# Mutations in a nanobody designed against a Mur ligase domain

A lone phenylalanine, set in a helix among charged and polar neighbours, distinguished the site on the target, a Mur ligase C-terminal domain-containing protein from a Flavobacteriales bacterium.

Target sequence: MDNETLHRLTAARNAADLVRARSRALGELVSAPHRLEFTGTLRGVEYINDSKATYLDASLAAIAAIEKPVVWITGALPEDARHEGVRSFLHEHLSALVLFGAEGAERVEELRPWMEQVYHATELRTAVFLAHELARSGDVVLFSPACPSGEGFANYEERGHAFKRMVRDL

Starting binder, a 118-residue nanobody: QVQLVQSGGGLVQAGGSLRLSCAASVRVSSLYLIGWYRQAPGKQRELVADINRRGEEYYADSGKGRFTISRDNAKNTVYLQMNRLKPEDTAVYYCHALRLGRDATEAWGQGTQVTVSS

The predicted pose of the binder on its target:
């Protein structure tokens, strides 16, 4: 996502309206597989599968739609996620961020100066178990990877199914 | 941080057995997850088995019924007993652990080769 696109999205009032409309539509359709899909509740923590989010602005929209503190599991942060507008948004909405994948330890360290609860795990399973331990009653654990499926999954559907299975194993 | 030292592995004929060991530098009962992944040439690393803090065992389908994971808290060691080995079990096996605390710590062992000849 380039800076102009990100700036427009983060500044646009219409983005918030679209997120609210999408959330209502998903509720009316019961659920869309892998798009803000409710997976389960464990000890007061809701688990949501958003594996269909293959780019950053999809994940930001998903986070904005959740009116509870979010533990966000993401597969990568694009370079433009360091923009102050994005950082302020994440700081306000996230209780923790877990970055999964083979690459990411350095990205996590870049975030620590302004976000204390930032973690890295090489495998998605580890990230899910970590998010489970970080979450408190009333939180939402959101799997919204913000990247194409490519960390051992053929497509976003298989990735979403894997997430749901990992939640059941908690 | 957490250090994992692996032993075991090697060459075995199809149908044979091997036991992998993983010694941890901390109490294994304090680890949130401990277990094994494996990576065959040209394939992505995959989970084989692990044990969570509550002692619950998980087995991937590829080894279910043939592999048994166990831990010895007195020795701070986790074992993977692999029976009825097949050529497709040939891979490098990595011990993996997750320790939780103020800073979550993920650790990997050095890897051990398992080769199953047909």
């Amino acid at each position: 996502m380039d800076n102009e696109t990100l700036h427009r999205l983060t500044a646009a009032r219409n983005a918030a309206d679209l997120v609210r409309a999408r959330s209502r539509a998903l509720g009316e359709l019961v659920s869309a597989p892998h798009r803000l899909e409710f997976t389960g509740t464990l000890r007061g923590v809701e688990y949501i599968n958003d594996s269909k989010a293959t780019y950053l602005d999809a994940s930001l929209a998903a986070i904005a739609a959740i009116e509870k503190p979010v533990v966000w599991i993401t597969g990568a942060l694009p370079e433009d996620a360091r923009h102050e507008g994005v950082r302020s948004f994440l700081h306000e909405h996230l209780s923790a961020l877990v970055l999964f994948g083979a690459e990411g330890a350095e990205r996590v360290e870049e975030l620590r100066p302004w976000m204390e609860q930032v973690y890295h795990a090489t495998e998605l399973r580890t990230a899910v178990f970590l998010a489970h331990e970080l979450a408190r009653s009333g939180d939402v654990v959101l799997f919204s990877p913000a990247c194409p499926s490519g960390e051992g999954f053929a497509n976003y559907e298989e990735r979403g199914h894997a997430f749901k299975r990992m939640v059941r194993d908690l | 941080q957490v250090q994992l030292v692996q032993s075991g592995g090697g060459l075995v004929q199809a149908g044979g057995s091997l036991r992998l060991s993983c010694a941890a530098s901390v109490r294994v009962s304090s680890l949130y997850l401990i277990g094994w992944y494996r990576q065959a040439p040209g394939k992505q690393r995959e989970l084989v088995a692990d044990i969570n803090r509550r002692g619950e065992e998980y087995y991937a389908d590829s080894g279910k019924g043939r592999f048994t994971i166990s831990r010895d808290n007195a020795k701070n060691t986790v074992y993977l007993q692999m029976n009825r080995l097949k050529p497709e079990d040939t891979a490098v096996y990595y011990c993996h652990a997750l320790r939780l605390g103020r800073d979550a710590t993920e650790a990997w062992g050095q890897g051990t080769q398992v080769t199953v000849s047909s």

All structures and effects on binding were computed, not measured, and reflect how a structure prediction model judged the interface. Residues were numbered sequentially along each chain, without an antibody numbering scheme. All mutations were made in the binder.

## The CDR loops on the target's helices and strand

The first mutant combined R53→K in CDR2 with L100→I in CDR3. Neither original residue had assignable contacts, because the starting design could not be placed reliably. The pair left the nanobody a stronger predicted binder and was carried forward. I100 rested against target L130 and E133, while K53 made no lasting contact. The branched isoleucine may have suited L130, but neither mutation was tested alone.

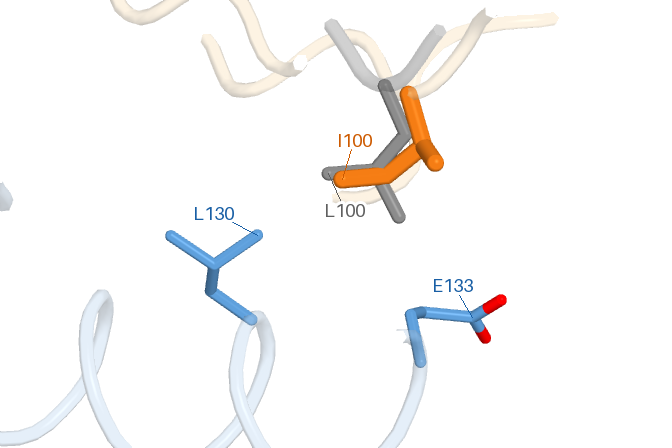
L100→I beside target L130 and E133, with the old side chain in gray, the new one in orange and target residues in blue. Throughout, dashed lines are the polar contacts of just the one model drawn; the text goes by what most predictions agree on, which may be fewer bonds.

Y58→W and E106→Y came next. Binder Y58 had lain against target R125 and D169, while E106 had touched target A121 and hydrogen-bonded to the backbone and side chain of T122. The double substitution greatly reduced predicted affinity and was dropped. No reliable pose remained. Lost hydrogen bonds or added bulk at either position could have been responsible.

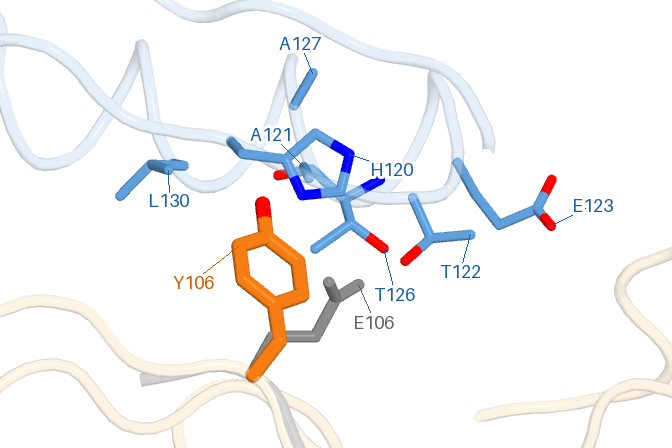
E106→Y, laid onto the earlier design's pose, near target A121, T122 and T126.

Y32→F removed the hydroxyl from a CDR1 tyrosine that touched and hydrogen-bonded to target E133. According to the structural model, it decreased binding, and Y32 was kept. The mutant could not be docked with confidence, suggesting that the target's carboxylate needed a polar partner here.

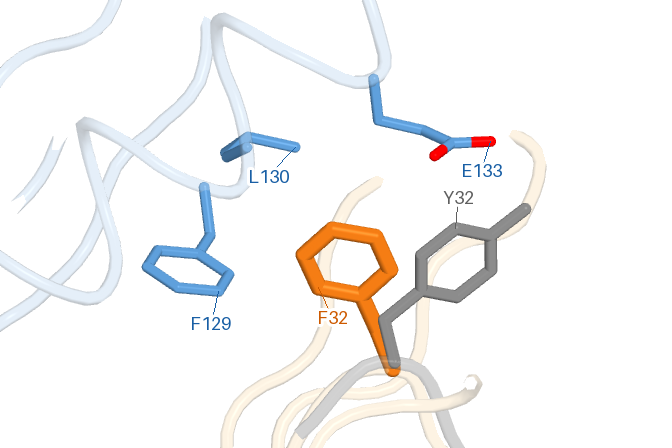
Y32→F with target F129, L130 and E133.

R54→G was paired with Y58→L. Binder R54 had hydrogen-bonded to the backbone of target L170 while sitting near the like-charged R43, and Y58 had contacted target R125 and D169. In a word, the prediction was neutral, and neither mutation was adopted. G54 had no steady contact, L58 touched only D169, and binder L98 lost its contact with target L130. Relief of charge repulsion may have offset these losses.

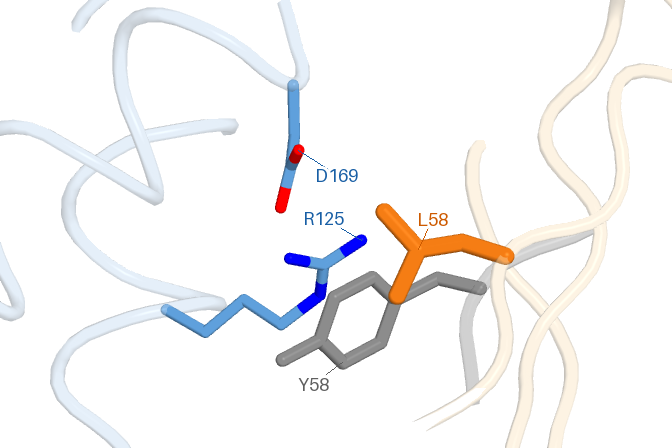
Y58→L with target R125 and D169.

Y58→W was then combined with I100→Y, altering the residue against target R125 and D169 and the one against target L130 and E133. Per the model, the pair probably lowered affinity, so the best design so far stood. The mutant had no dependable pose. Either large ring might have crowded the interface, but their effects could not be separated.

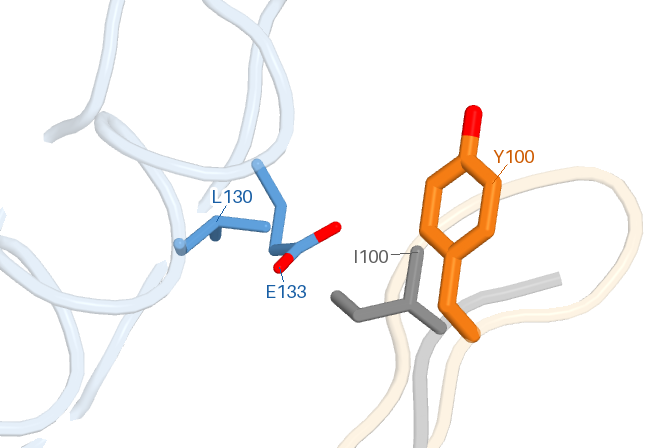
I100→Y, laid onto the earlier design's pose, near target L130 and E133.

A104→M and E106→T changed two CDR3 residues: the alanine had touched target Y119, and the glutamate had engaged target A121 and T122. They left the nanobody a far weaker predicted binder and were discarded. The model could not place this mutant confidently. Threonine was perhaps too short to reproduce the bonds to T122, and methionine may not have fitted the alanine's space.

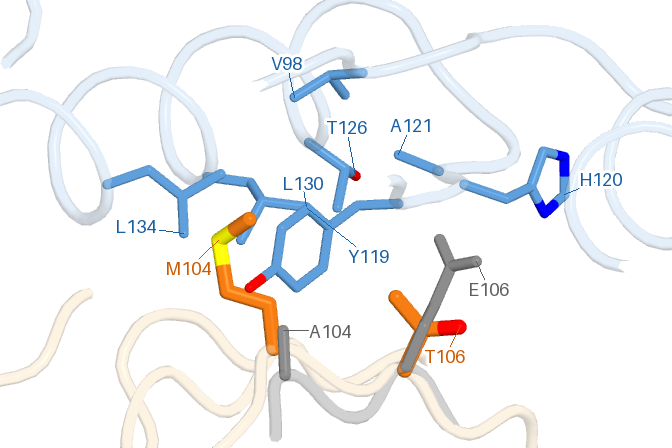
E106→T and A104→M, laid onto the earlier design's pose, near target Y119, H120, A121, T126 and L130.

## CDR2, the target's C-terminus and the CDR3 tip

E56→R reversed the charge of a CDR2 residue with no steady target contact. The substitution enhanced predicted affinity and was retained. R56 hydrogen-bonded to the backbone of target R168. Arginine's long side chain can donate hydrogen bonds to a backbone carbonyl, as glutamate's cannot, which probably explained the gain.

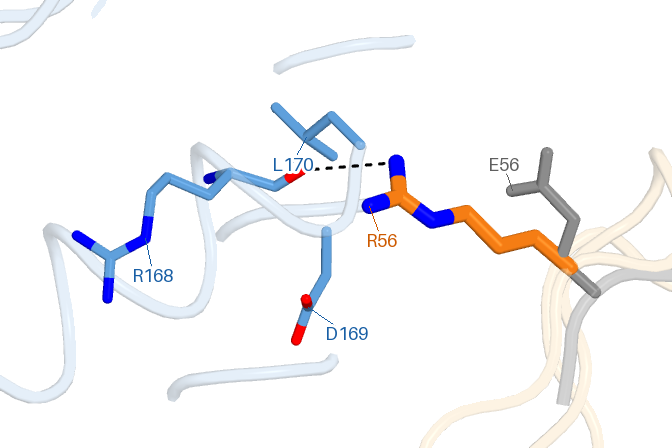
E56→R with target R168, D169 and L170.

Y58→T put a small polar residue in place of the ring against target R125 and D169. According to the structural model, it increased binding, and the mutant became the best design so far. T58 kept both contacts and added a hydrogen bond to R125. A hydroxyl held close to the backbone was apparently better placed for this arginine than the distant one of tyrosine.

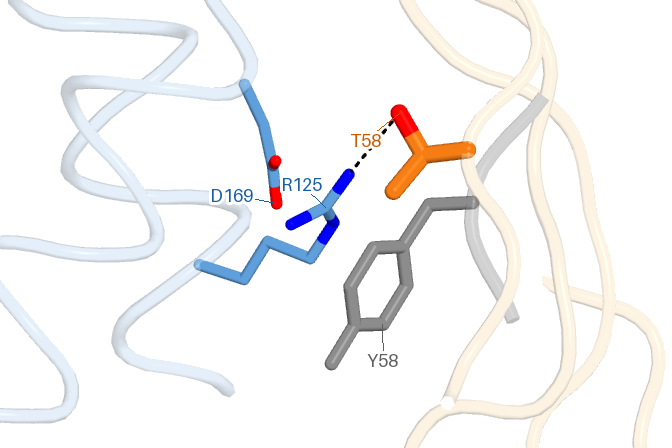
Y58→T with target R125 and D169.

D103→N removed a charge from a CDR3 position that had no regular partner on the target. The computed effect, in a word, was neutral, and D103 stayed. N103 also made no steady contact, so this charge probably mattered little.

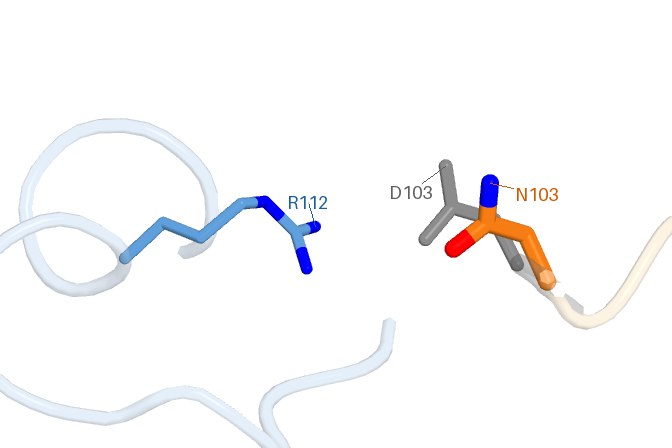
D103→N with target R112.

R54→D reversed the charge of a residue that by then only grazed target H132. Per the model, it probably boosted affinity, and it was carried forward. D54 formed no lasting contact, so direct interactions did not explain the gain. Because R54 had earlier sat near target R43, a more favorable long-range charge interaction was one possibility.

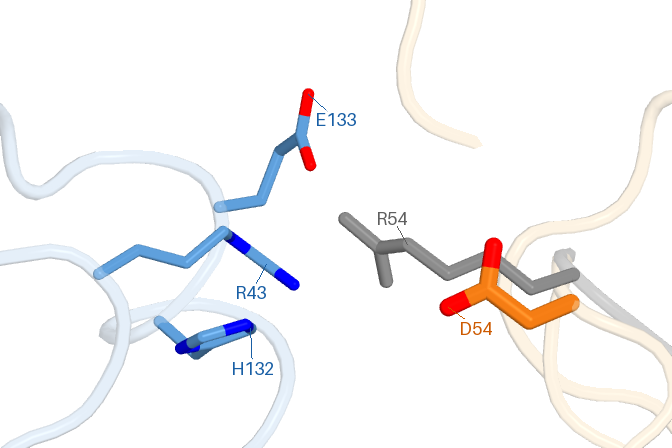
R54→D with target R43, H132 and E133.

T58→L replaced the threonine that touched target D169 and hydrogen-bonded to R125. It left the nanobody a weaker predicted binder, and T58 was kept. L58 still lay against both target residues but made no hydrogen bond, supporting the inference that threonine's advantage came from its hydroxyl.

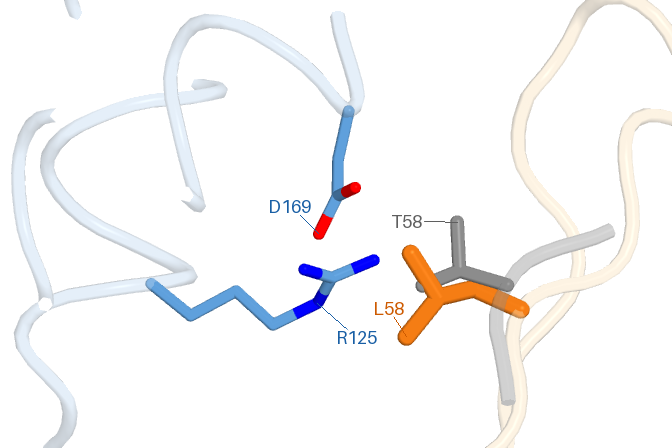
T58→L with target R125 and D169.

E57→I in CDR2 and R99→L in CDR3 made two charged positions hydrophobic, neither of which had consistently touched the target. Together the substitutions enhanced predicted affinity, and both were retained. The new side chains made no steady contact either, so the contacts offered no explanation, and neither mutation could be credited alone.

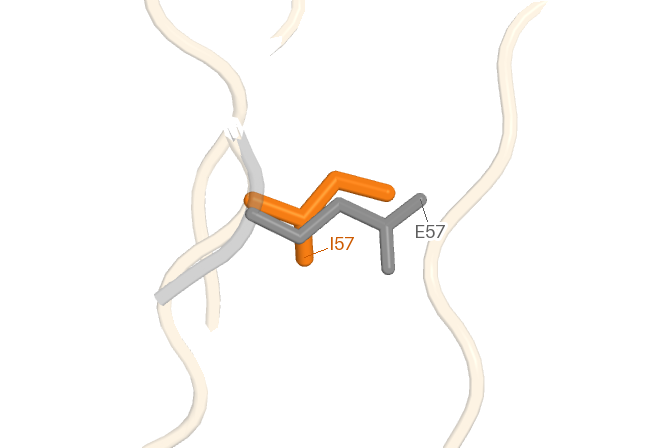
E57→I, with no target residue close enough to be drawn.

## CDR3 and CDR1 around target F129

E106→L changed a glutamate that now touched target A121 and hydrogen-bonded to both T122 and T126. According to the structural model, it sharply decreased binding, and it was rejected. The binder adopted a different pose, with L106 against target T126 and F129. Leucine's side chain cannot accept hydrogen bonds, so the carboxylate had probably fixed the binder's orientation, in keeping with both earlier mutants that lacked it.

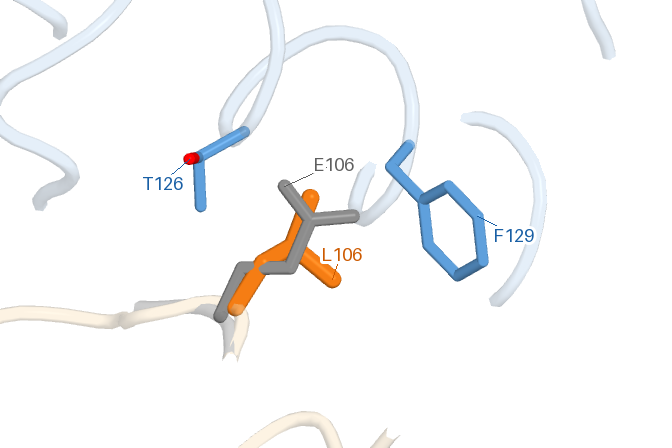
E106→L near target T126 and F129, with the old binder laid onto the new pose.

L98→P altered a CDR3 leucine nestled against target T126, F129 and L130. In short, the prediction was much worse, and L98 stayed. P98 reached only T126, binder E106 no longer packed against that threonine, and binder R102 came near the like-charged target R112. Proline probably both covered less hydrophobic surface and distorted the backbone.

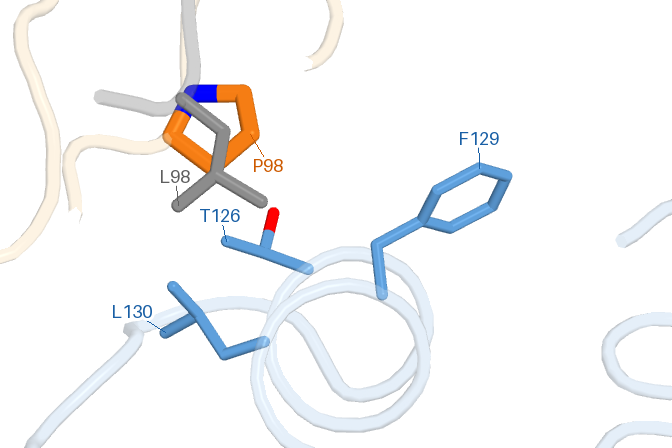
L98→P with target T126, F129 and L130.

L33→T was combined with T105→S. Binder L33 had touched target F129, while T105 had contacted target Y119 and L130 and hydrogen-bonded to the backbone of H120. Per the model, the pair lowered affinity by a wide margin, and it was dropped. T33 still touched F129, but S105 had no steady contact. Packing was also lost between binder H96 and target T126, and between binder E106 and target A121. The methyl group of T105 may have helped seat CDR3, although neither mutation was isolated.

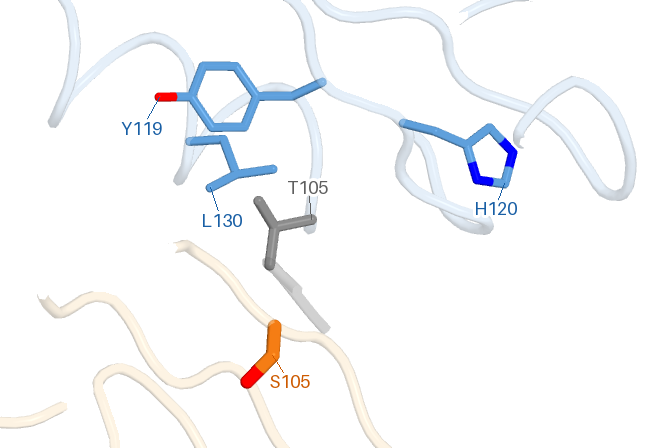
T105→S with target Y119, H120 and L130.

Y32→R introduced a positive charge where the tyrosine, at this stage, simply lay against target E133. It left the nanobody an equally good predicted binder and was not adopted. R32 kept the contact and formed a salt bridge with E133. The cost of desolvating and ordering arginine may have cancelled that benefit. Unlike phenylalanine, both tolerated residues offered E133 a polar group.

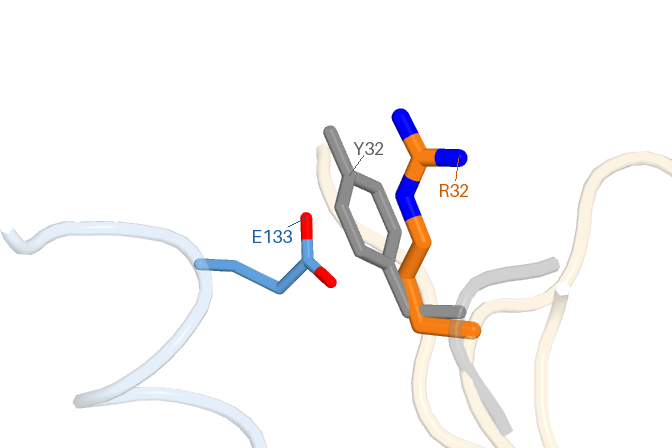
Y32→R with target E133.

L98→V shortened the side chain spanning target T126, F129 and L130. The substitution reduced predicted affinity, and leucine was kept. V98 touched only T126. Binder H96 lost its packing and hydrogen bond with T126, and binder I100 lost contact with target E133, although Y32 gained a hydrogen bond there. Valine, like proline, was apparently too short to reach the hydrophobic patch.

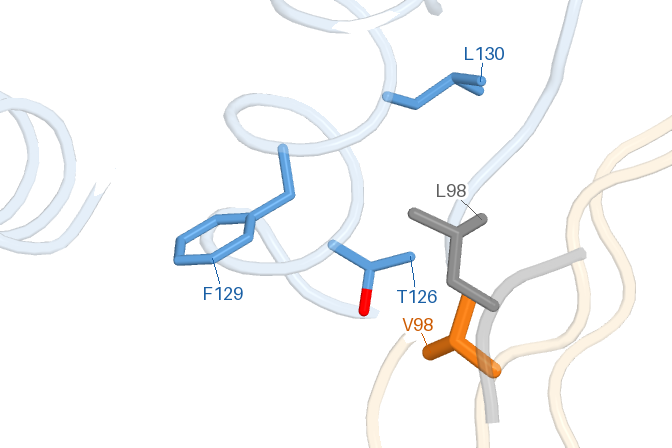
L98→V with target T126, F129 and L130.

## The whole interface

The best design overall was the mutant that added E57→I and R99→L to the retained R53→K, L100→I, E56→R, Y58→T and R54→D. It was predicted to bind far better than the starting design, with a confidently modelled interface.

Final sequence: QVQLVQSGGGLVQAGGSLRLSCAASVRVSSLYLIGWYRQAPGKQRELVADINKDGRITYADSGKGRFTISRDNAKNTVYLQMNRLKPEDTAVYYCHALLIGRDATEAWGQGTQVTVSS

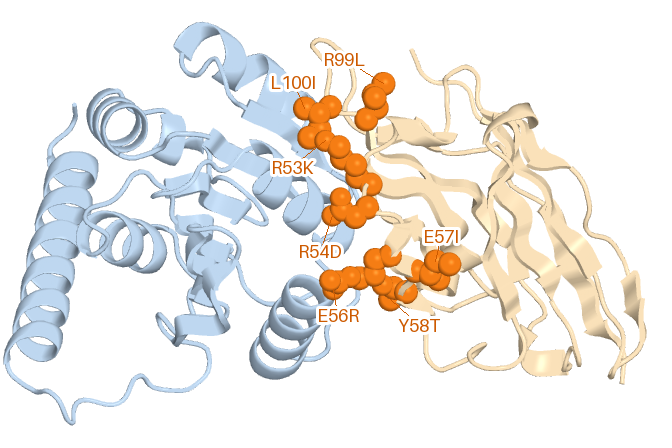
The final complex, with the target in pale blue, the binder in pale orange and side chains that differ from the start as orange spheres.

The predictions favored a CDR3 that combined polar anchoring with aliphatic packing. The preferred residues were glutamate at 106 to bond with target T122 and T126, and leucine at 98 to span target T126, F129 and L130. Threonine at 105, beside target Y119 and H120, and isoleucine at 100, against target L130 and E133, were supported only by paired mutations.

Outside CDR3, the predictions favored tyrosine or arginine at 32 facing target E133, threonine at 58 bonding to target R125, arginine at 56 reaching the target's C-terminal backbone, and aspartate over arginine at 54. Binder L33 on target F129 and H96 on target T126 also lined the modelled interface, as did salt bridges from binder R45 and D50 to target E123 and R125, respectively, though none was tested alone.

The predictions disfavored replacing E106, shortening L98, or putting a nonpolar residue in place of Y32 or T58. Tryptophan at 58, tyrosine at 100 and methionine at 104 also warranted caution, although each appeared only alongside another mutation.